The target, a DUF5082 domain-containing protein from Streptococcus: MAKSETTIALENELAALEKKIEALKAASSALEGVSTNVPTTKDDMESLHVAGQKYDEEYDKEQDDIKNSSNKYVSVKTSTQEVINEQITALALDLFETNMALFQSRAQDRLAEIEAAKNAKK

The starting design, a 91-residue minibinder: DRSSRSFRRRVRFRRRFLNRMLPRTKKDRRMRRLIRKAKRYVNRYSSRLGSDEQILDELEDAVENQAKSMALFFNFDDEELAEFLEAAEEE

This is the structural model for those sequences.
Amino acid sequence: MAKSETTIALENELAALEKKIEALKAASSALEGVSTNVPTTKDDMESLHVAGQKYDEEYDKEQDDIKNSSNKYVSVKTSTQEVINEQITALALDLFETNMALFQSRAQDRLAEIEAAKNAKK
Amino acid sequence: DRSSRSFRRRVRFRRRFLNRMLPRTKKDRRMRRLIRKAKRYVNRYSSRLGSDEQILDELEDAVENQAKSMALFFNFDDEELAEFLEAAEEE
């Protein structure tokens, strides 16, 4: 039995879609492994409170800067993960459609094979 | 015959699976259209190909691949997917 050109093209398209989905899953897994927690120096700095009021103000500003940086990292990570998930969802629809077309094409190829076998017996 | 009964059972399973997924696609017109198209294809080919062994194997593969695609779309874990497939098979 010979595969139709349509079936071969669909098989190649399916493989390409699967490869893209796997790459996006790998990117998402790597992103989840990136820590967004920024360590605070709060415990280390508390032993220095005796140094005076000016030092307390610098300590508080430094903690606010650390917190703002941490919030920015969390926002970027979350936004990036949402983009990746949207791409995976769109590719999942393409994969569903491509699988459906491939089944149809393989069934048509098999029907052609059956008809050829019937005609050959005449 | 045994192959024809197996084929009809696989067709019913695919149709039931698609019917269970259709309400979950209420907000997604493309996925809803694709599921309805898949149901029409299953019906069309079930009447033309009978119990041909190659088509039975390909239908089984297509069902599995479509289930994987739906799992990606709905973010099912492996347990949720297996549960869906088992429930649809039992009738």

The site ran along a helical face of the target, where Leu93, Phe96, Met100, Phe103, Ala107 and Leu111 formed a nonpolar stripe. Polar residues bordered it, including Glu97, Asn99, Gln104, Arg106 and Arg110, and the target's Ile21 lay near one end. The binder covered this surface with helices 2 and 3 and the loop between them.

All structures, and all judgments of whether binding rose, fell or held, were computed rather than measured. Each round placed substitutions in the template, the best design up to that point.

## Round 1: D28E/L34V

Scoring D28E/L34V suggested poorer binding to the target. The binder's Leu34, in helix 2, had rested against target Phe96 and Glu97, while its loop residue Asp28 only grazed target Leu93. The variant could not be placed reliably on the target and was discarded. Valine may have been too short to replace leucine, but the two substitutions were not tested separately.

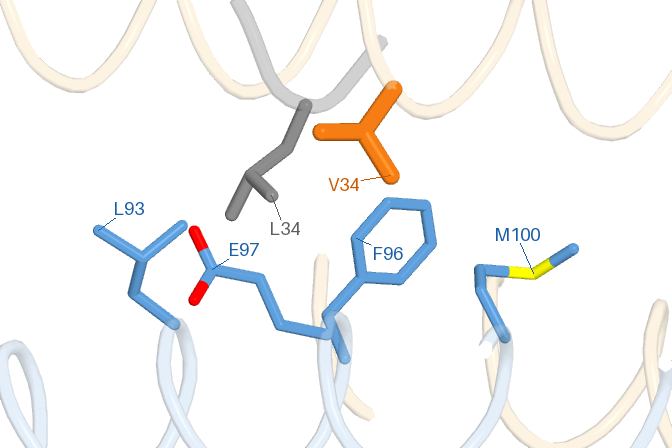
L34V, with the old side chain in gray, the new in orange, and target Leu93, Phe96, Glu97 and Met100 in blue. Here and below, any dashes link polar atoms that lie close in one sampled model; a bond that most other predictions lack is treated as absent in the text.

## Round 2: M31E

The M31E variant was dropped, with binding predicted to be worse. Met31 of binder helix 2 had lain against target Leu93, and with glutamate there no dependable model of the complex emerged. A carboxylate is costly to strip of water, and this nonpolar patch probably offered nothing in return.

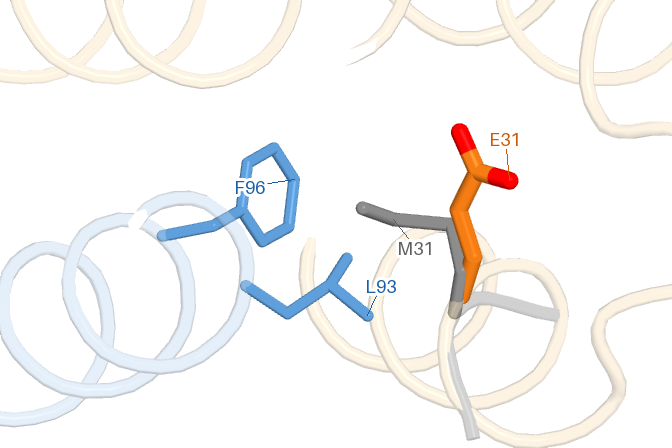
M31E beside target Leu93 and Phe96.

## Round 3: A62F

The computed verdict on A62F was beneficial. Ala62, in binder helix 3, had reached only target Phe103, whereas phenylalanine also met Asn99 and Met100. The binder's Gln66 gained a hydrogen bond to the backbone of target Phe96, although contacts with target Ala92, Asn99 and Gln104 were lost elsewhere. The ring probably filled space that alanine had left vacant over the stripe. This variant became the template.

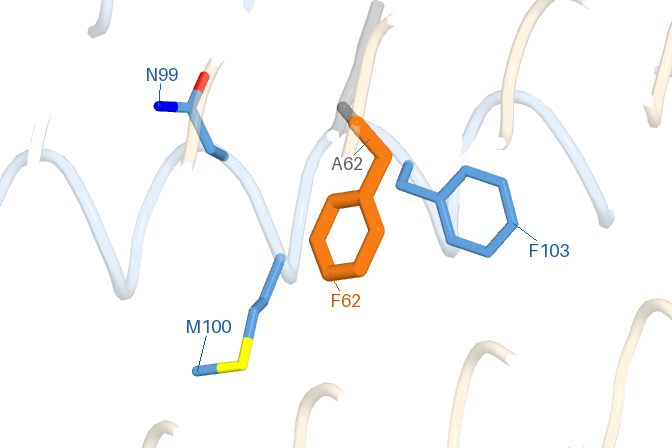
A62F with target Asn99, Met100 and Phe103.

## Round 4: E58Q

By prediction, E58Q would make binding little different. Glu58 of binder helix 3 had touched target Phe103 and Arg106, forming a salt bridge with the latter. Glutamine kept both contacts without the bridge, which implied that the charge pair contributed little. The template stood.

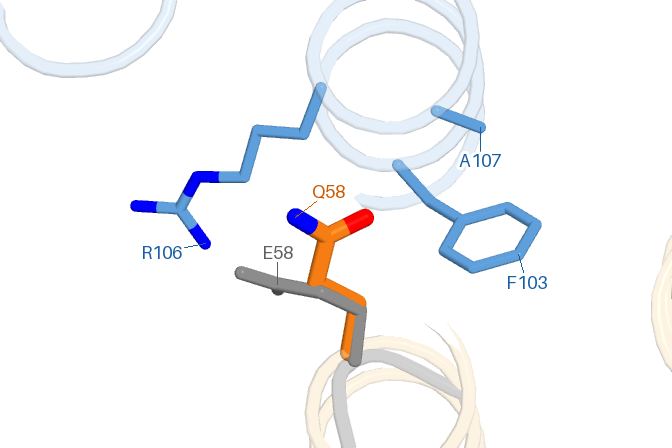
E58Q near target Phe103, Arg106 and Ala107.

## Round 5: K37L/I55M

Scoring K37L/I55M suggested essentially unchanged binding. In binder helix 2, Leu37 met target Met100 as lysine had. In helix 3, Met55 kept isoleucine's contact with target Ala107 and extended to Phe103 and Arg110. The wider reach brought no evident benefit to the pair, and neither substitution was kept.

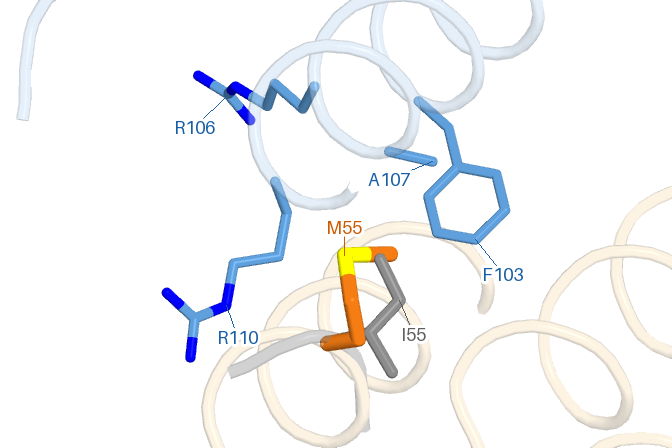
I55M among target Phe103, Arg106, Ala107 and Arg110.

## Round 6: L49F/S69A

The L49F/S69A variant was kept as the new template, with better predicted binding. Phe49, at the end of binder helix 2, lay on target Leu111 as leucine had. In helix 3, Ala69 retained serine's contact with target Phe96 and added Leu95, while binder Tyr41 lost its packing against target Gln104. Alanine favors helices and avoids burying a hydroxyl, and phenylalanine offers a broader nonpolar face, so either could have been responsible.

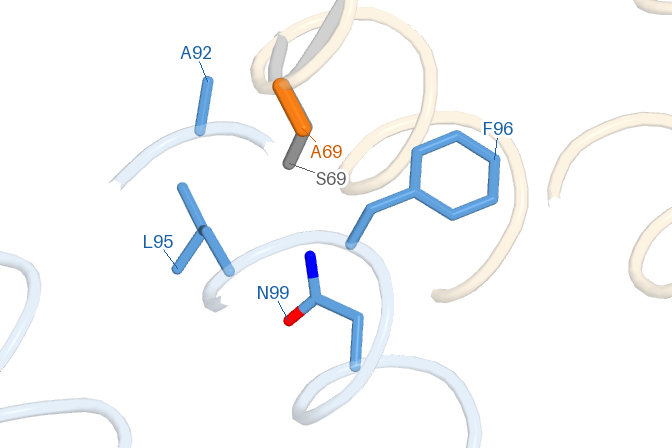
S69A with target Ala92, Leu95, Phe96 and Asn99.

## Round 7: Q54V

In the calculation, Q54V was judged inconsequential. Early in binder helix 3, valine leaned on target Arg110 just as glutamine had, and binder Tyr41 regained its packing against target Gln104. The amide seemed dispensable, but removing it gave no advantage, so the template retained Gln54.

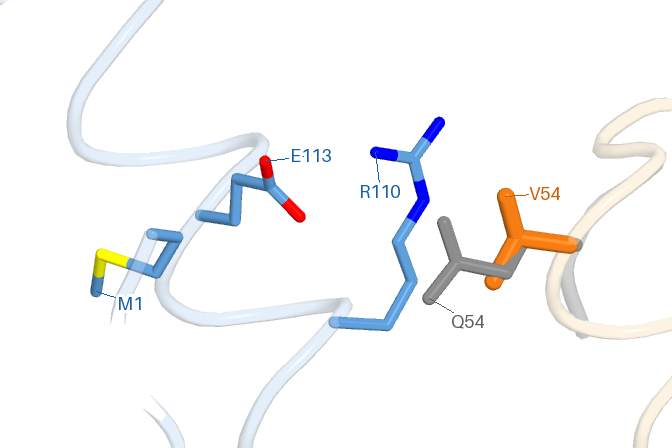
Q54V near target Met1, Arg110 and Glu113.

## Round 8: L72F

On this prediction, L72F would leave binding about the same. Leu72 of binder helix 3 had touched target Ile21, and phenylalanine added Lys25 and Leu95. The backbone of binder Asn65 gained a hydrogen bond to target Asn99, while binder Asp52 lost its packing against target Arg110. The site apparently had room for a ring without rewarding it, and leucine stayed.

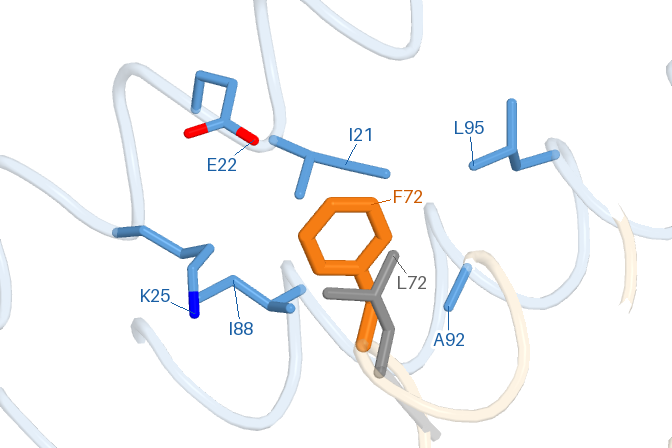
L72F among target Ile21, Lys25, Ile88, Ala92 and Leu95.

## Round 9: I35F/Q66K

Scoring I35F/Q66K suggested far poorer binding, and the pair was rejected. Both binder positions still touched target Phe96, but Lys66 lacked the hydrogen bonds that glutamine had made to the Phe96 backbone and to target Asn99. Binder Ala69 also parted from target Leu95, and binder Met70 from Phe96, despite contacts gained elsewhere.

A charge in place of a well-paired amide was one plausible cause. Crowding of target Phe96 by the larger Phe35 in binder helix 2 was another, and this round could not distinguish them.

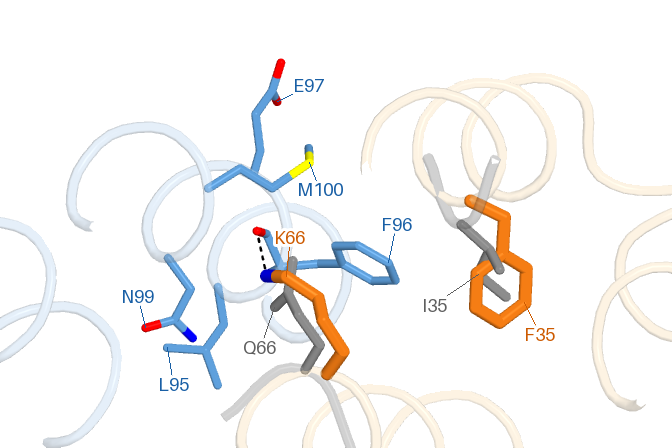
Q66K and I35F around target Leu95, Phe96, Asn99 and Met100.

## Round 10: I35V/F73Y

The I35V/F73Y variant became the template, being predicted to bind better. Binder Val35 remained on target Phe96, and Tyr73, in binder helix 3, covered target Thr89, Ala92 and Leu93 as phenylalanine had. Binder Met31 lost contact with Leu93. These contacts did not explain the gain, which could have come from the smaller side chain, the added hydroxyl or both.

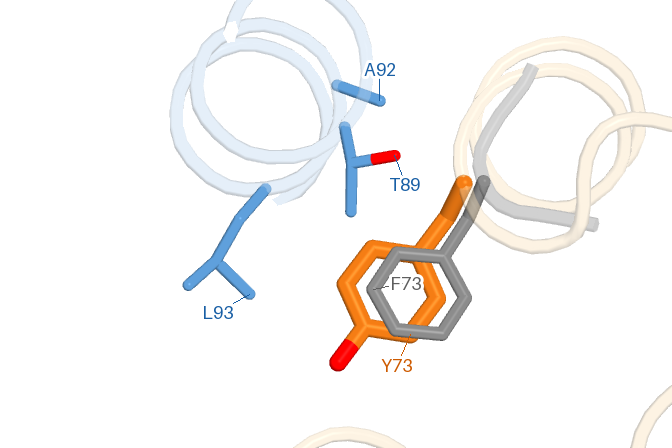
F73Y beside target Thr89, Ala92 and Leu93.

## Round 11: S4L/L72T

The computed verdict on S4L/L72T was detrimental, and the template stood. Position 4, in binder helix 1, made no lasting contact as either residue. Binder Thr72 met target Ala92 instead of Ile21. Although other binder residues gained contacts with target Leu93 and Asn99, threonine's shorter reach was the likelier liability; an effect of S4L could not be excluded.

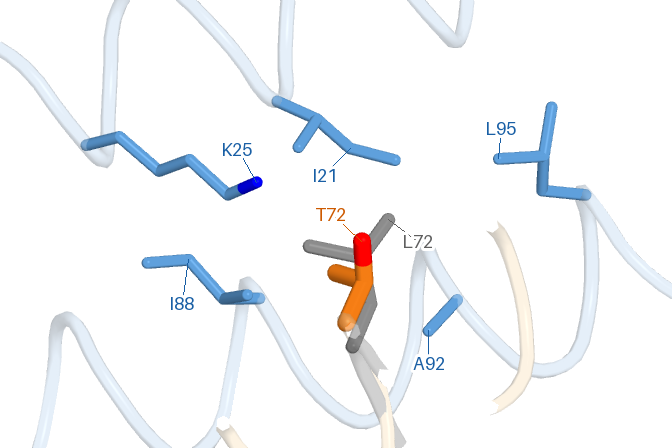
L72T with target Ile21, Ile88, Ala92 and Leu95.

## Round 12: E58M/A69V

As modelled, E58M/A69V would make no appreciable difference to binding. Binder Met58 lay against target Phe103 and Arg106 as glutamate had, again suggesting that no charge was needed. Binder Val69 added target Ala92 to alanine's contacts, and binder Leu72 gained target Ile88 and Ala92. Despite the extra nonpolar contact, the pair was not carried forward.

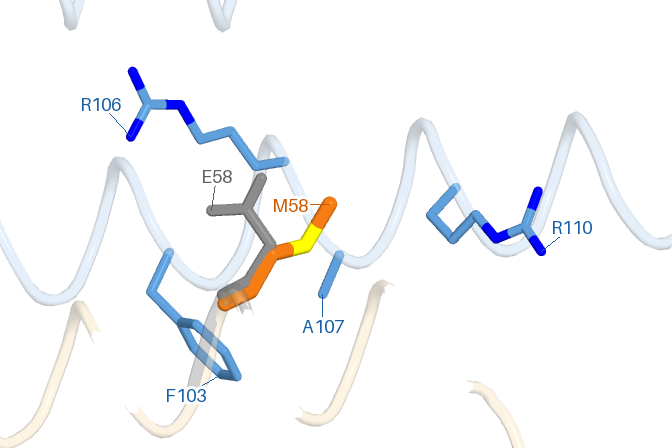
E58M near target Phe103, Arg106, Ala107 and Arg110.

## Round 13: M31I

Scoring M31I pointed to poorer binding, so methionine stayed. The template's Met31 rested on target Phe96. Isoleucine touched both Phe96 and Leu93, but binder Ala38 lost its own contact with Phe96. Nonpolar character alone seemed insufficient, perhaps because a β-branched side chain fitted around the ring less easily than flexible methionine.

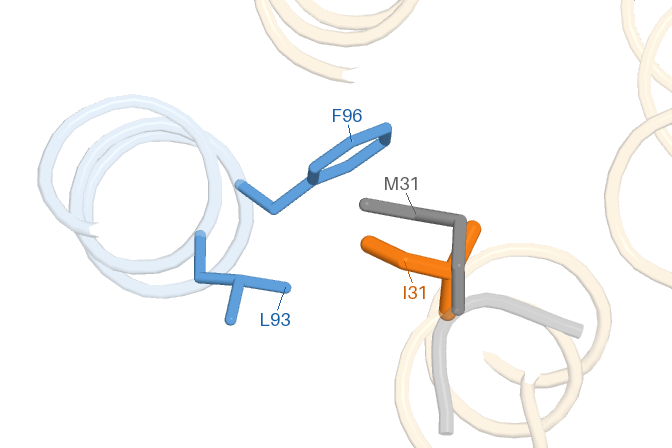
M31I next to target Leu93 and Phe96.

## Round 14: D52M/L72M

The D52M/L72M variant was dropped for weaker predicted binding. Asp52, in the binder's loop, had formed a salt bridge with target Arg110, whereas Met52 lay on target Ile114. Binder Met72 preserved leucine's contact with target Ile21. The binder's Arg48 and Phe49 gained contacts, but its Glu58 lost target Phe103 and its Tyr73 lost target Ala92. The missing salt bridge was a reasonable suspect, though it was never tested alone.

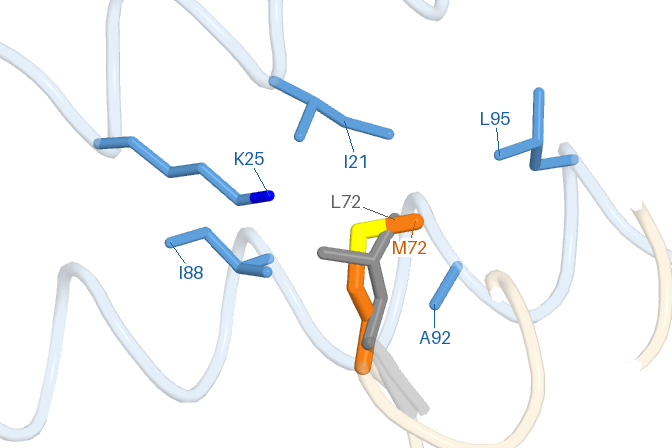
L72M among target Ile21, Lys25, Ile88 and Leu95.

## Round 15: L72S

The calculation found L72S detrimental, and it was set aside. Binder Ser72 formed a hydrogen bond to target Lys25 but gave up leucine's contact with target Ile21. A bond to a flexible lysine, made in competition with water, probably could not repay the loss of nonpolar burial.

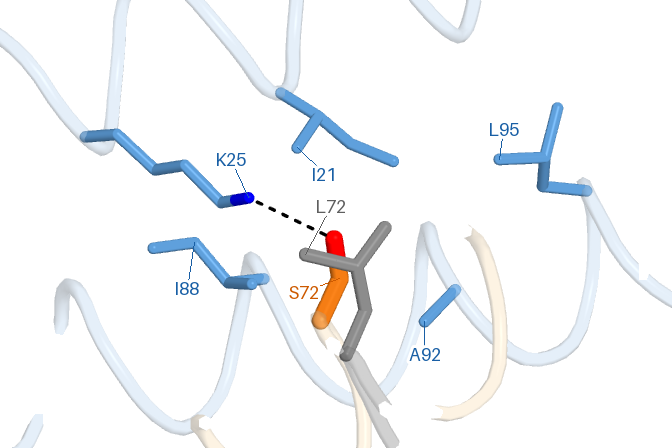
L72S with target Ile21, Lys25, Ala92 and Leu95.

## Round 16: M31K/E58Y

On this prediction, M31K/E58Y would make binding weaker, and neither substitution was adopted. Binder Lys31 found no stable partner where methionine had met target Phe96, while binder Tyr58 kept the contacts with target Phe103 and Arg106. Since position 58 had tolerated other residues and position 31 had not, lysine was the more probable cause.

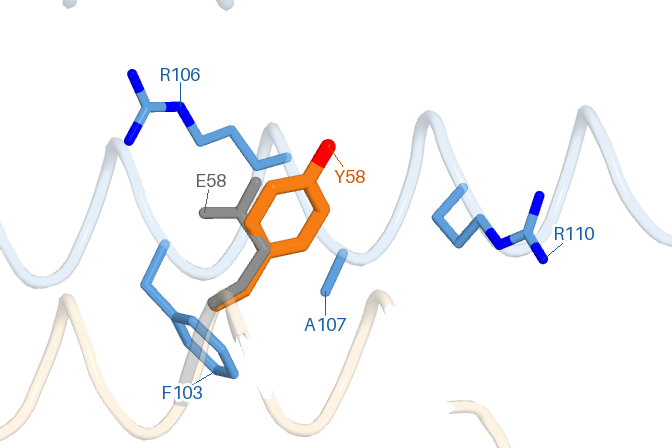
E58Y beside target Phe103, Arg106, Ala107 and Arg110.

## Round 17: Y73H

Scoring Y73H suggested poorer binding, and tyrosine was retained. Binder His73 still touched target Thr89 and Leu93 and added a hydrogen bond to the Thr89 backbone, but it lost Ala92. Elsewhere, binder Arg30 gained a salt bridge with target Asp94, and binder Met31 regained Leu93. The smaller, more polar ring probably covered this patch too poorly for those additions to compensate.

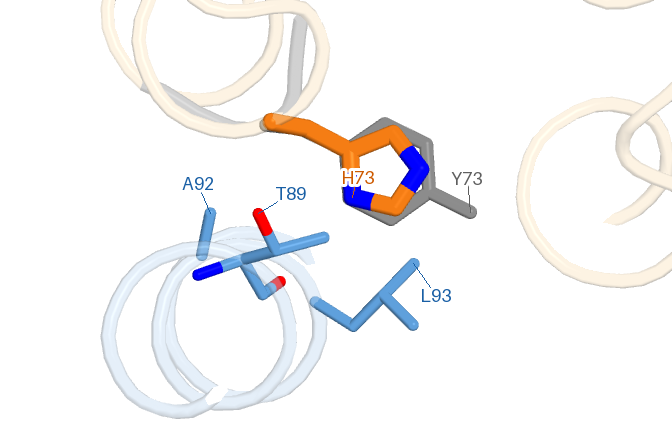
Y73H with target Thr89, Ala92 and Leu93.

## Round 18: L72A

The predicted effect of L72A was detrimental, leaving the template unchanged. Binder Ala72 no longer reached target Ile21 and merely brushed Ile88 and Ala92, although binder Met31 recovered its contact with target Leu93. Because alanine adds no polar group, the result suggested that size mattered here, in agreement with the serine and threonine variants.

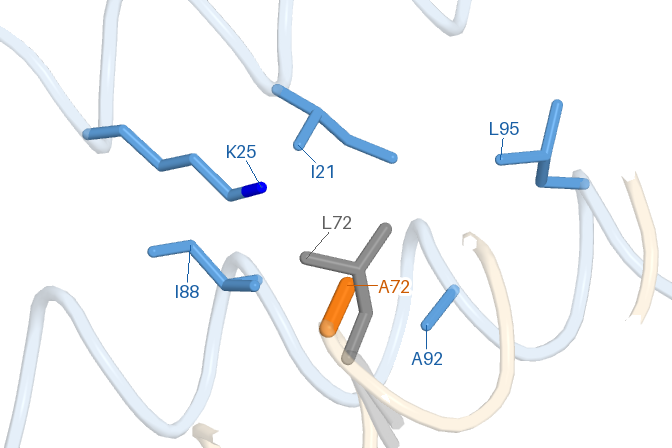
L72A near target Ile21, Ile88, Ala92 and Leu95.

## The resulting design

The best design, reached in round 10: DRSSRSFRRRVRFRRRFLNRMLPRTKKDRRMRRLVRKAKRYVNRYSSRFGSDEQILDELEDFVENQAKAMALYFNFDDEELAEFLEAAEEE

It carried I35V/L49F/A62F/S69A/F73Y, had a confidently modelled interface, and was predicted to bind far better than the starting design.

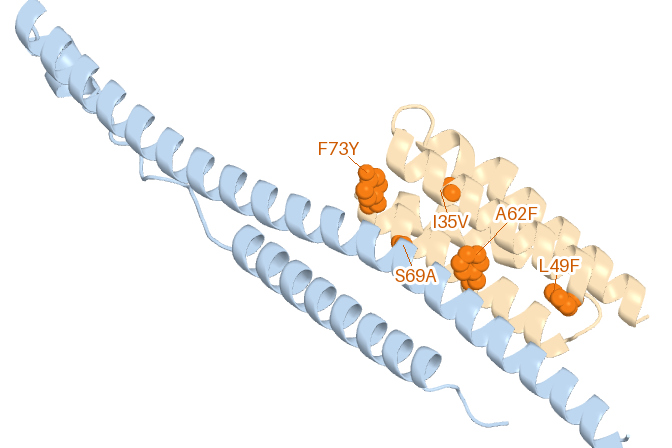
The final complex, with the target in pale blue, the binder in pale orange and side chains that differ from the start as orange spheres.

The predictions favored nonpolar cover along the target's stripe. The clearest case was an aromatic ring at binder position 62, over target Met100 and Phe103. Around target Phe96, the preferred binder had flexible Met31, aliphatic Leu34 and Val35, and small Ala69. At one end it needed a large hydrophobe at position 72, leucine or phenylalanine, to reach target Ile21, and a broad ring such as tyrosine at 73. At the other, its Phe49 covered target Leu111.

Two polar features of the binder appeared worth preserving, though the evidence came from paired substitutions: the Gln66 amide, bonded to target Phe96 and Asn99, and the Asp52 carboxylate, paired with target Arg110. Binder positions 37, 54, 55 and 58 were more permissive. The predictions argued against charge or β-branching at 31, small side chains at 72, histidine at 73 and, most strongly, phenylalanine at 35 combined with lysine at 66.